# Nanobody variants against SecB

The target is the protein-export chaperone SecB from Gammaproteobacteria.

Target sequence: MNLQLRTTFVDSLNISKLDSLIEPRDGFDLNFGCAFSEQSNDSFQVFFNLNIEICAADSAIHEPTHTLELKYTAIFDLDDEMTEEFRSGLFPKVNAPAIAYPFMRTFLSNTLLNAGFEPIMLPSVNFQAIANENLKANK

Starting nanobody, numbered sequentially along the chain: QLQLVESGGGLVQAGGSMRLSCAASRNLDYFEMGWHRQAPGKQRELVAKIGYFSTSYADSVKGRFTISRDNTKNTVYLQMNSLKVEDTAVYYCAARYLFNSETYWGQGTQVTVSS

The predicted pose of the binder on its target:
């Protein structure tokens, strides 16, 4: 069974100035997962929901000035119909996010630079390690 | 699992300096680190945090405290200068995992600033 990235797209992107009346978010969090459709057995989606504090390029002290919320989707195609073993396995939970994540990471950095913010390169992520920790925590 | 152990607290006179350390039991690659404090009769408050891309400080400590991390030693530091009696508290190291927002806490270290 061959896995191919078809495309990526932005579901939403919001940049908002930090407000002193609202508690600052913690600096960075990333939620991700898979979405399967009953109407399609040969494709599925990976999503990333990123929340991050960012700095305007003219900031003198590198303190956060804004928040960014990004919802980013990758569509994957398969050369055969998905089995239930595939849907519940690690390929959509580890391999697909690992393929898609660099695209989201690069999009973020380029977008920040073009929008007048200090560019950020998100860290490398070991999706296998995250999947292993989720299995241990899941009861 | 992540265990955090603070050290470096104690008694210091106002105007003095002190450095707190927080040793982690594993690497901190996906953790935002922070220091919190709790004074007697008060709620625990954020003092400083350090993420991948930025640091931030409570207004009451800006210019006096500096958070830093040494990833090769899995250690986070809080350098405290120009200490005030109001800085007297138990200081806690905190680590927040980026992918599920789970927070791990140390046992705390007492800092007492005398006049």

All structures and binding outcomes here are computed predictions, untested by experiment.

## Mutant 1: L98R

Does L98R sacrifice binding strength?

Prediction: Yes, modelled strength is sacrificed, and the starting design remains the running best.

In the binder's CDR3, Leu98 rests against target Phe28 and forms a backbone-to-backbone hydrogen bond with target Leu30. The arginine variant yields no reliable bound structure, so its contacts are unknown. A long, charged side chain may be a poor partner for this aromatic surface.

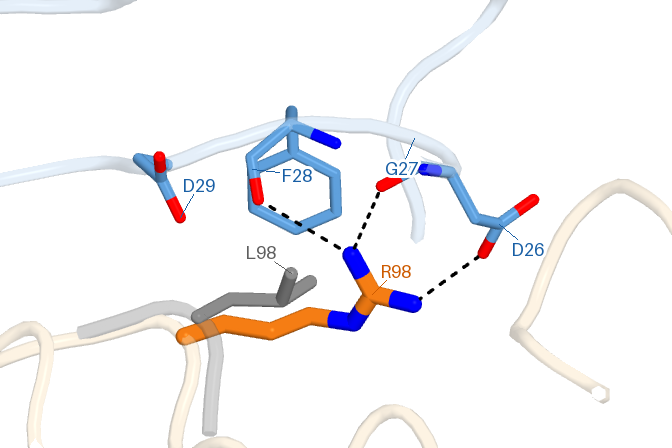
L98R is shown with the old side chain in gray, the new one in orange, and target Asp26, Gly27, Phe28 and Asp29 in blue. Each close-up shows one of several predicted models, with close polar atoms joined by dashes; the text goes by what most predictions agree on, which may be fewer bonds.

## Mutant 2: S54Y

Does S54Y give this binder better affinity for the target than the running best has?

Prediction: Yes, better affinity is expected, and S54Y is carried forward.

Binder Ser54, in CDR2, only grazes target Pro64. Tyrosine reaches farther and lies against target Cys55, Pro64 and Ile120. Its broad ring probably covers nonpolar surface that serine is too small to bury.

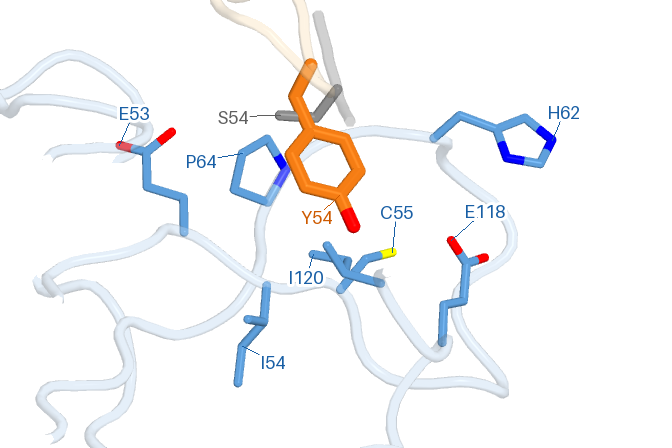
S54Y is shown with nearby target residues, including Cys55, Pro64 and Ile120.

## Mutant 3: S56Y

Can S56Y be regarded as beneficial for engagement of the target?

Prediction: Yes, it is predicted to be beneficial, and it joins S54Y in the running best.

Binder Ser56, also in CDR2, has no lasting contact with SecB, whereas tyrosine settles against target Pro24. Aromatic rings often pair well with proline. That gain apparently outweighs the loss of two salt bridges, from binder Lys49 to target Glu53 and from binder Arg96 to target Asp29.

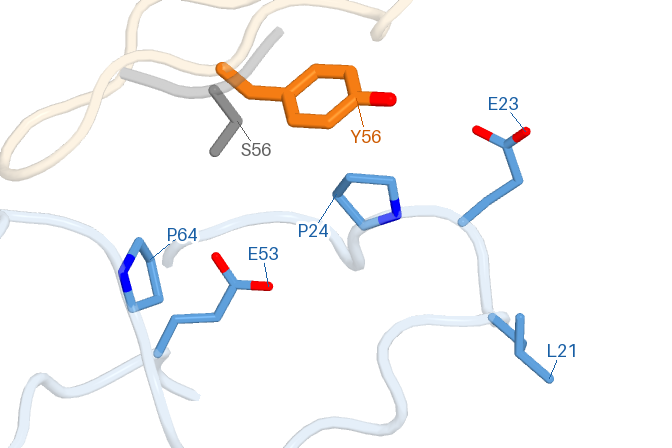
S56Y appears with target Leu21, Glu23, Pro24, Glu53 and Pro64.

## Mutant 4: R96D and F99R

If we make R96D and F99R, do we lose affinity?

Prediction: Yes, computed affinity falls sharply, and neither edit is kept.

Both positions lie in the binder's CDR3. Arg96 leans on target Asp26, forms a salt bridge with it and hydrogen-bonds to the backbone of target Phe28. Binder Phe99 sits among target Leu30, Phe32, Val125 and Ile130.

The mutant cannot be placed on SecB with confidence. Aspartate would plausibly repel the acidic partner, and arginine would bring charge into a hydrophobic patch, but their effects cannot be separated.

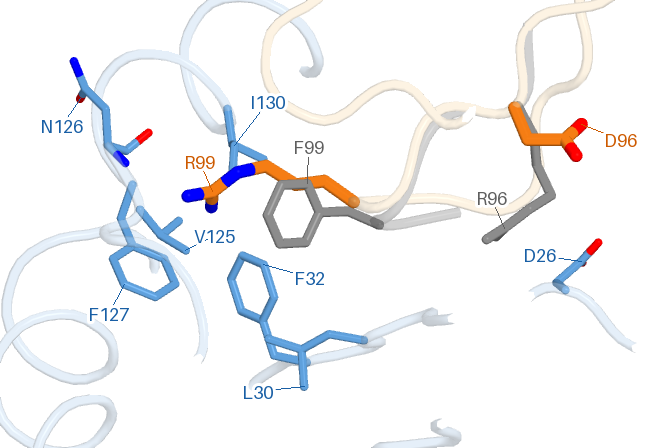
R96D and F99R are laid onto the earlier design's pose, near target Asp26, Leu30, Phe32, Val125 and Ile130.

## Mutant 5: E32L and N100Y

How do E32L and N100Y look for binding?

Prediction: Poor; modelled binding deteriorates greatly, and the running best stands.

Binder Glu32, in CDR1, hydrogen-bonds to the backbone of target Gly27 but lies near the like charge of target Asp26. Leucine instead rests against that aspartate. In CDR3, binder Asn100 only brushes target Asn31, while tyrosine meets target Glu133 and Asn134 and hydrogen-bonds to both.

Meanwhile, binder Arg96 loses its hydrogen bond to target Phe28, and binder Phe99 loses contact with target Phe32. The new contacts may come at the expense of more useful ones, though neither edit can be blamed alone.

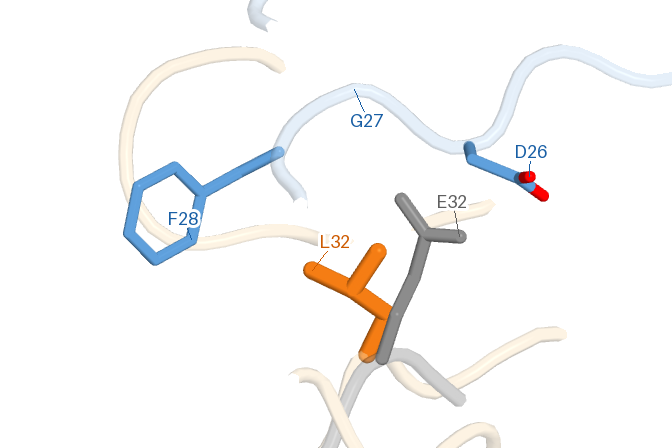
E32L is shown beside target Asp26, Gly27 and Phe28.

## Mutant 6: E32Q

Does the E32Q variant retain less affinity for the target than the running best?

Prediction: Yes, it is expected to retain less, so the edit is set aside.

Glutamine removes the charge at binder position 32 while keeping a similar shape. It lies against target Asp26, and its hydrogen bond moves from the target backbone at Gly27 to that at Asp26. Binder Arg96 also regains its salt bridge with target Asp29. These seemingly favorable contacts do not explain the decline.

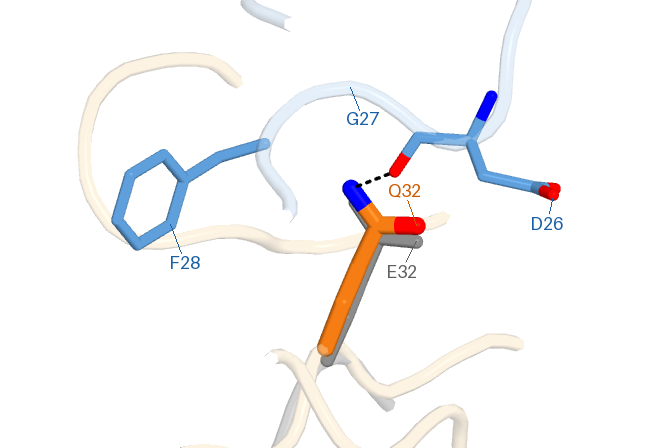
E32Q appears next to target Asp26, Gly27 and Phe28.

## Mutant 7: E32I and L98I

Do E32I and L98I sacrifice binding strength?

Prediction: No, predicted strength improves, and both edits enter the running best.

Binder Ile32 only skims target Asp26 and Phe28, giving up glutamate's hydrogen bond along with its charge repulsion. Binder Ile98 preserves leucine's contact with target Phe28 and the backbone hydrogen bond with target Leu30. Elsewhere, binder Tyr54 gains contact with target Glu53, and binder Arg96 recovers its salt bridge to target Asp29.

Isoleucine branches close to the backbone and favors extended conformations, which might steady this part of the binder. Neither edit is tested alone, so the credit belongs to the pair.

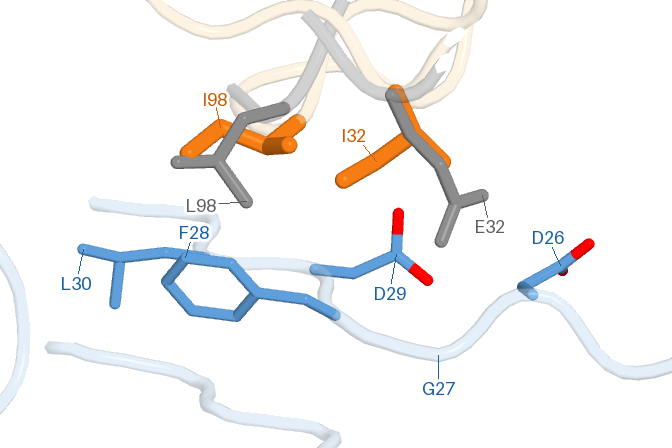
E32I and L98I are shown along the target stretch from Asp26 to Leu30.

## Mutant 8: R26H and Y97I

Do R26H and Y97I give this binder better affinity than the running best has?

Prediction: No, computed affinity is poorer, and both edits are dropped.

Binder Arg26, in CDR1, forms a salt bridge with target Glu133. The shorter, mostly neutral histidine finds no stable partner. In CDR3, binder Tyr97 lightly touches target Asp29 and Ile130, and isoleucine loses even that. The missing salt bridge is a plausible cause, although Y97I may contribute.

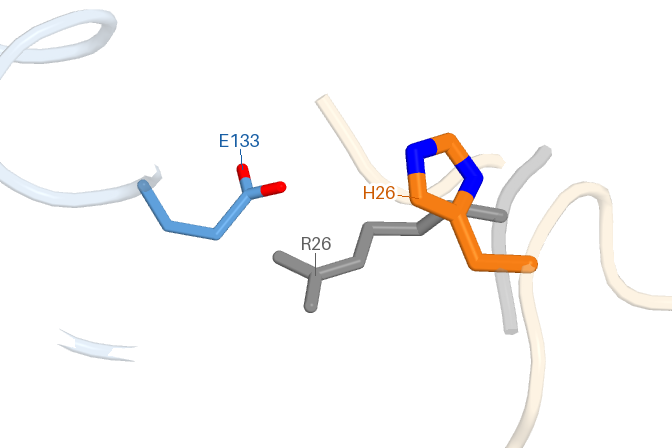
R26H is shown with target Glu133.

## Mutant 9: Y30L

Can Y30L be regarded as beneficial for engagement of the target?

Prediction: No, it is modelled as strongly detrimental and is not kept.

Binder Tyr30, in CDR1, lies against target Val125 and hydrogen-bonds to the backbone of target Asn126. Leucine loses both interactions and contacts target Pro123 instead. Hydrophobic character alone seems insufficient where tyrosine offers both a ring and a polar tip.

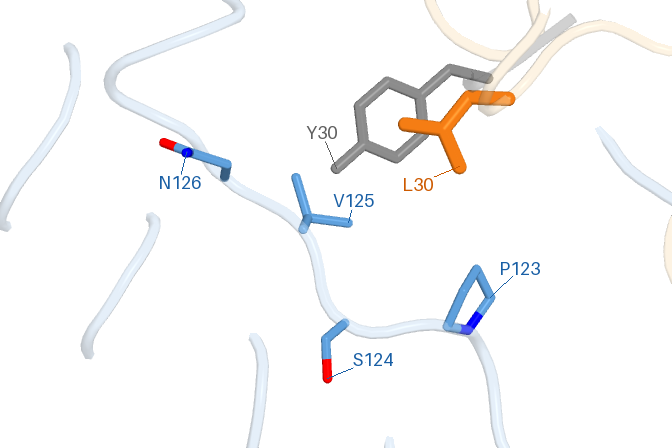
Y30L appears beside target Pro123, Ser124, Val125 and Asn126.

## Mutant 10: Y30N

If we make Y30N, do we lose affinity?

Prediction: Yes, predicted affinity falls steeply, so the binder keeps Tyr30.

Asparagine can form hydrogen bonds, yet it holds neither target Val125 nor Asn126 and finds no other lasting contact. Binder Tyr54 picks up target Ile120 without making up the difference. Together with Y30L, this suggests that the site needs tyrosine's combination of reach, packing surface and hydroxyl group.

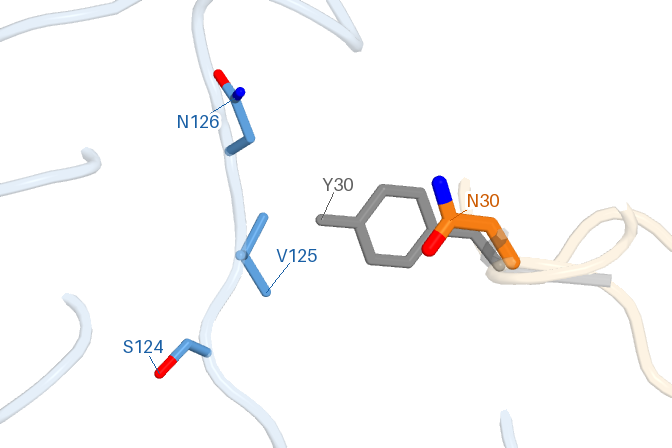
Y30N is shown near target Ser124, Val125 and Asn126.

## Mutant 11: S101Y

How does S101Y look for binding?

Prediction: Poor; binding is expected to deteriorate, and the running best is unchanged.

Binder Ser101, in CDR3, hydrogen-bonds to target Asp29. Tyrosine replaces that bond with packing against the same residue, and binder Tyr54 loses contact with target His62. The carboxylate is probably better served by a small, well-placed hydroxyl than by a bulky ring.

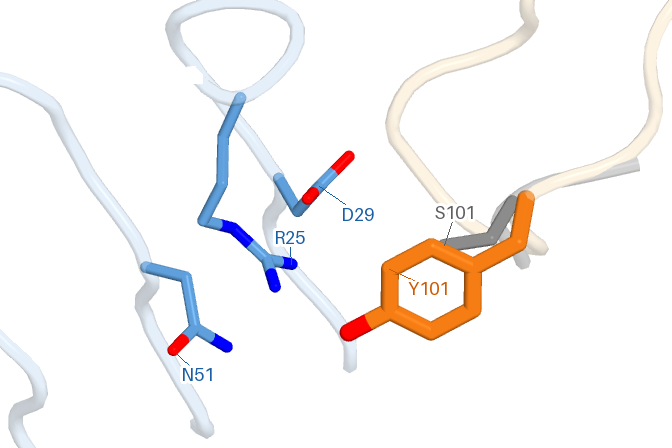
S101Y appears with target Arg25, Asp29 and Asn51.

## Mutant 12: Y54S

Does the Y54S variant retain less affinity for the target than the running best?

Prediction: Yes, it retains far less modelled affinity, and binder Tyr54 stays.

In the running best, this tyrosine nestles against target Glu53, Cys55, His62 and Pro64 and hydrogen-bonds to the Cys55 backbone. Returning to serine leaves only a glancing contact with target Pro64. This agrees with mutant 2 and suggests that the ring is a major anchor.

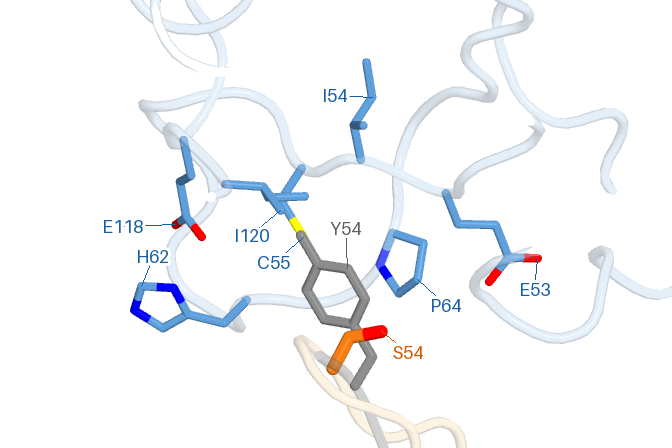
Y54S is shown among target residues including Glu53, Cys55, His62 and Pro64.

## Mutant 13: Y54W and Y97E

Do Y54W and Y97E sacrifice binding strength?

Prediction: Yes, computed strength is sacrificed, and neither edit is adopted.

Binder Trp54 keeps tyrosine's packing partners and adds target Ile54 and Glu63, while its hydrogen bond shifts from the target backbone at Cys55 to that at Glu53. Binder Glu97 loses tyrosine's faint contacts with target Asp29 and Ile130.

Tryptophan may fit less well despite its wider footprint, or glutamate may be unwelcome near an acidic stretch of SecB. The paired edits leave this open.

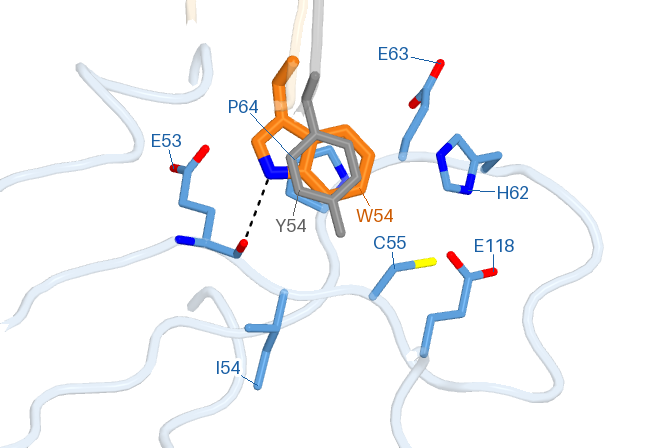
Y54W appears with target residues including Glu53, Ile54, Cys55, His62, Glu63 and Pro64.

## Mutant 14: R96G

Does R96G give this binder better affinity than the running best has?

Prediction: No, poorer affinity is predicted, so the binder keeps Arg96.

The arginine forms salt bridges with target Asp26 and Asp29 and hydrogen-bonds to the backbone of target Phe28. Glycine supplies none of this, and binder Tyr54 also slips away from target Glu53. Binder Lys49 gains contact with target Pro24 and a salt bridge to target Glu53, which may offset part of the loss.

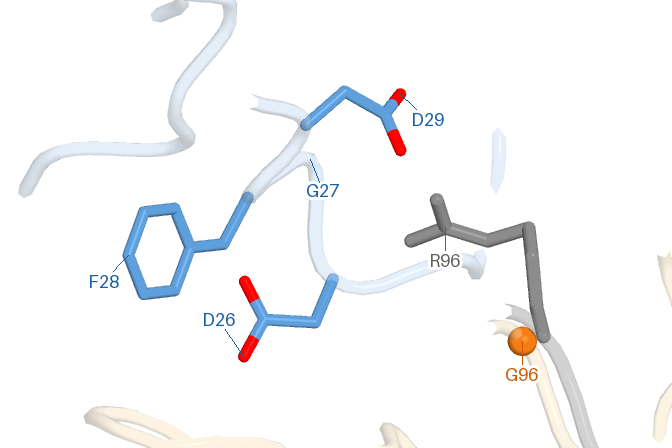
R96G is shown beside target Asp26, Gly27, Phe28 and Asp29.

## Mutant 15: Y54K and Y56R

Can Y54K and Y56R be regarded as beneficial for engagement of the target?

Prediction: No, the pair is expected to be detrimental and is set aside.

Binder Lys54 trades tyrosine's contacts for a salt bridge with target Glu63 and a hydrogen bond to the backbone of target His62. Binder Tyr56 has no persistent contact in the running best, whereas arginine reaches target Pro24 and forms salt bridges with target Asp26 and Glu63.

Among other shifts, target Asp26 gains a salt bridge with binder Lys49 and loses the one with binder Arg96. The added charge pairs seem not to repay the lost packing and this rearrangement, though neither edit is isolated.

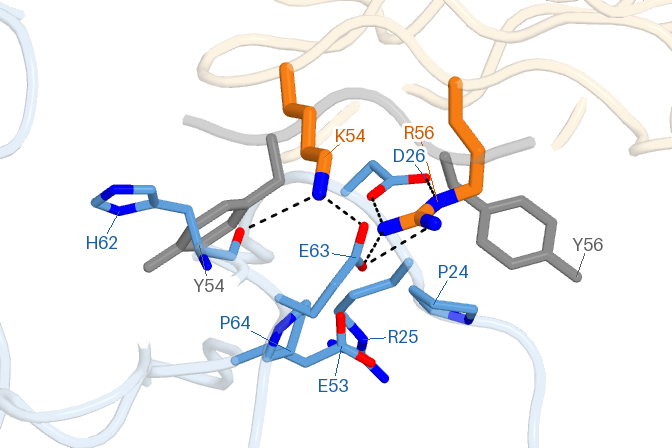
Y54K and Y56R appear with target residues including Pro24, Asp26, His62 and Glu63.

## Mutant 16: F53L

If we make F53L, do we lose affinity?

Prediction: Yes, modelled affinity falls by a large margin, and the edit is dropped.

Binder Phe53, in CDR2, fits among target Phe28, Ile52, Ile120 and Leu122. Leucine reaches only Ile52 and Ile120 of that group. Next door, binder Tyr54 gains a hydrogen bond to the backbone of target Glu53 but loses target His62. The larger, flat ring is probably needed to span the hydrophobic cluster.

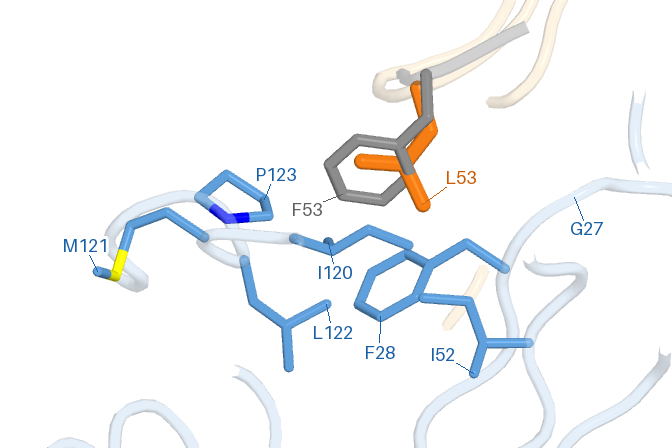
F53L is shown among target residues including Phe28, Ile52, Ile120 and Leu122.

## Mutant 17: I32Y

How does I32Y look for binding?

Prediction: Poor; computed binding deteriorates severely, and the binder keeps Ile32.

Isoleucine makes only light contact with target Asp26 and Phe28. Tyrosine presses against target Gly27 and Phe28 and hydrogen-bonds to the Phe28 backbone. These added contacts do not account for the result, although the bulky ring might strain the surrounding interface.

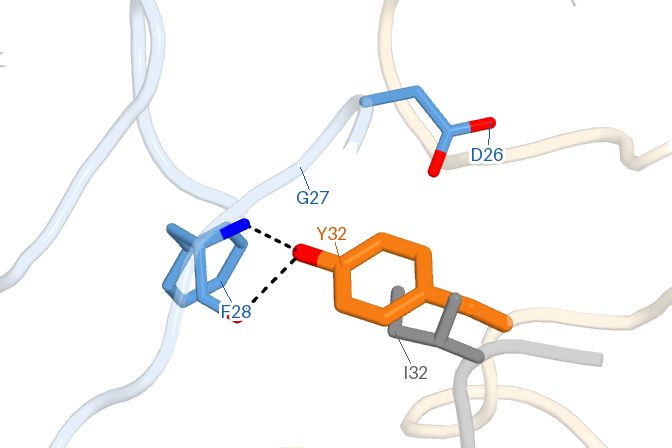
I32Y appears beside target Asp26, Gly27 and Phe28.

## The overall best design

The best design is mutant 7, which carries E32I, S54Y, S56Y and L98I. It is predicted to bind far better than the starting nanobody, with moderate confidence in the modelled interface.

Final sequence: QLQLVESGGGLVQAGGSMRLSCAASRNLDYFIMGWHRQAPGKQRELVAKIGYFYTYYADSVKGRFTISRDNTKNTVYLQMNSLKVEDTAVYYCAARYIFNSETYWGQGTQVTVSS

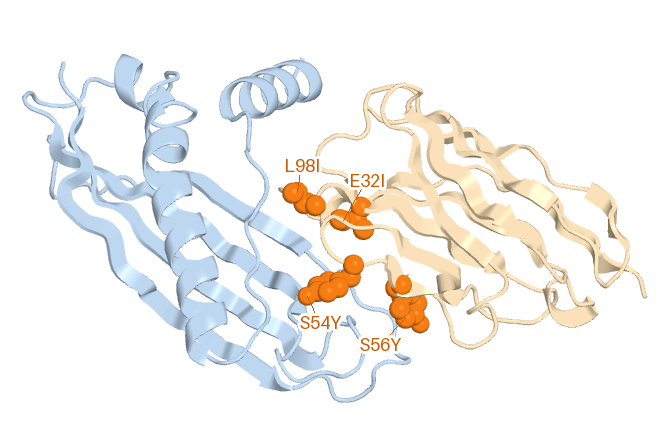
The whole complex is shown with SecB in pale blue, the binder in pale orange and the side chains that differ from the start as orange spheres.

## What SecB wants from a binder

The predictions favor aromatic anchors at binder positions 30, 53 and 54, where single replacements bring large losses. Phe53 spans a hydrophobic cluster, while Tyr30 and Tyr54 each combine packing with a hydrogen bond to the target backbone. Binder Phe99 covers another hydrophobic patch, though it is tested only in a pair. Binder Tyr56 helps when introduced, but its contact does not persist.

Along the target stretch from Asp26 to Leu30, the models favor a binder with a positive Arg96, a small hydrogen-bonding Ser101 and an aliphatic residue at 98 that keeps the backbone pairing. Isoleucine is favored at binder position 32 in combination with Ile98. Binder Arg26 also appears worth keeping opposite target Glu133.

The predictions argue against shrinking the aromatic anchors, putting charge on hydrophobic contacts, or placing tyrosine at binder positions 32 and 101. Extra contacts alone are a poor guide, since several mutants gain them and still lose predicted affinity.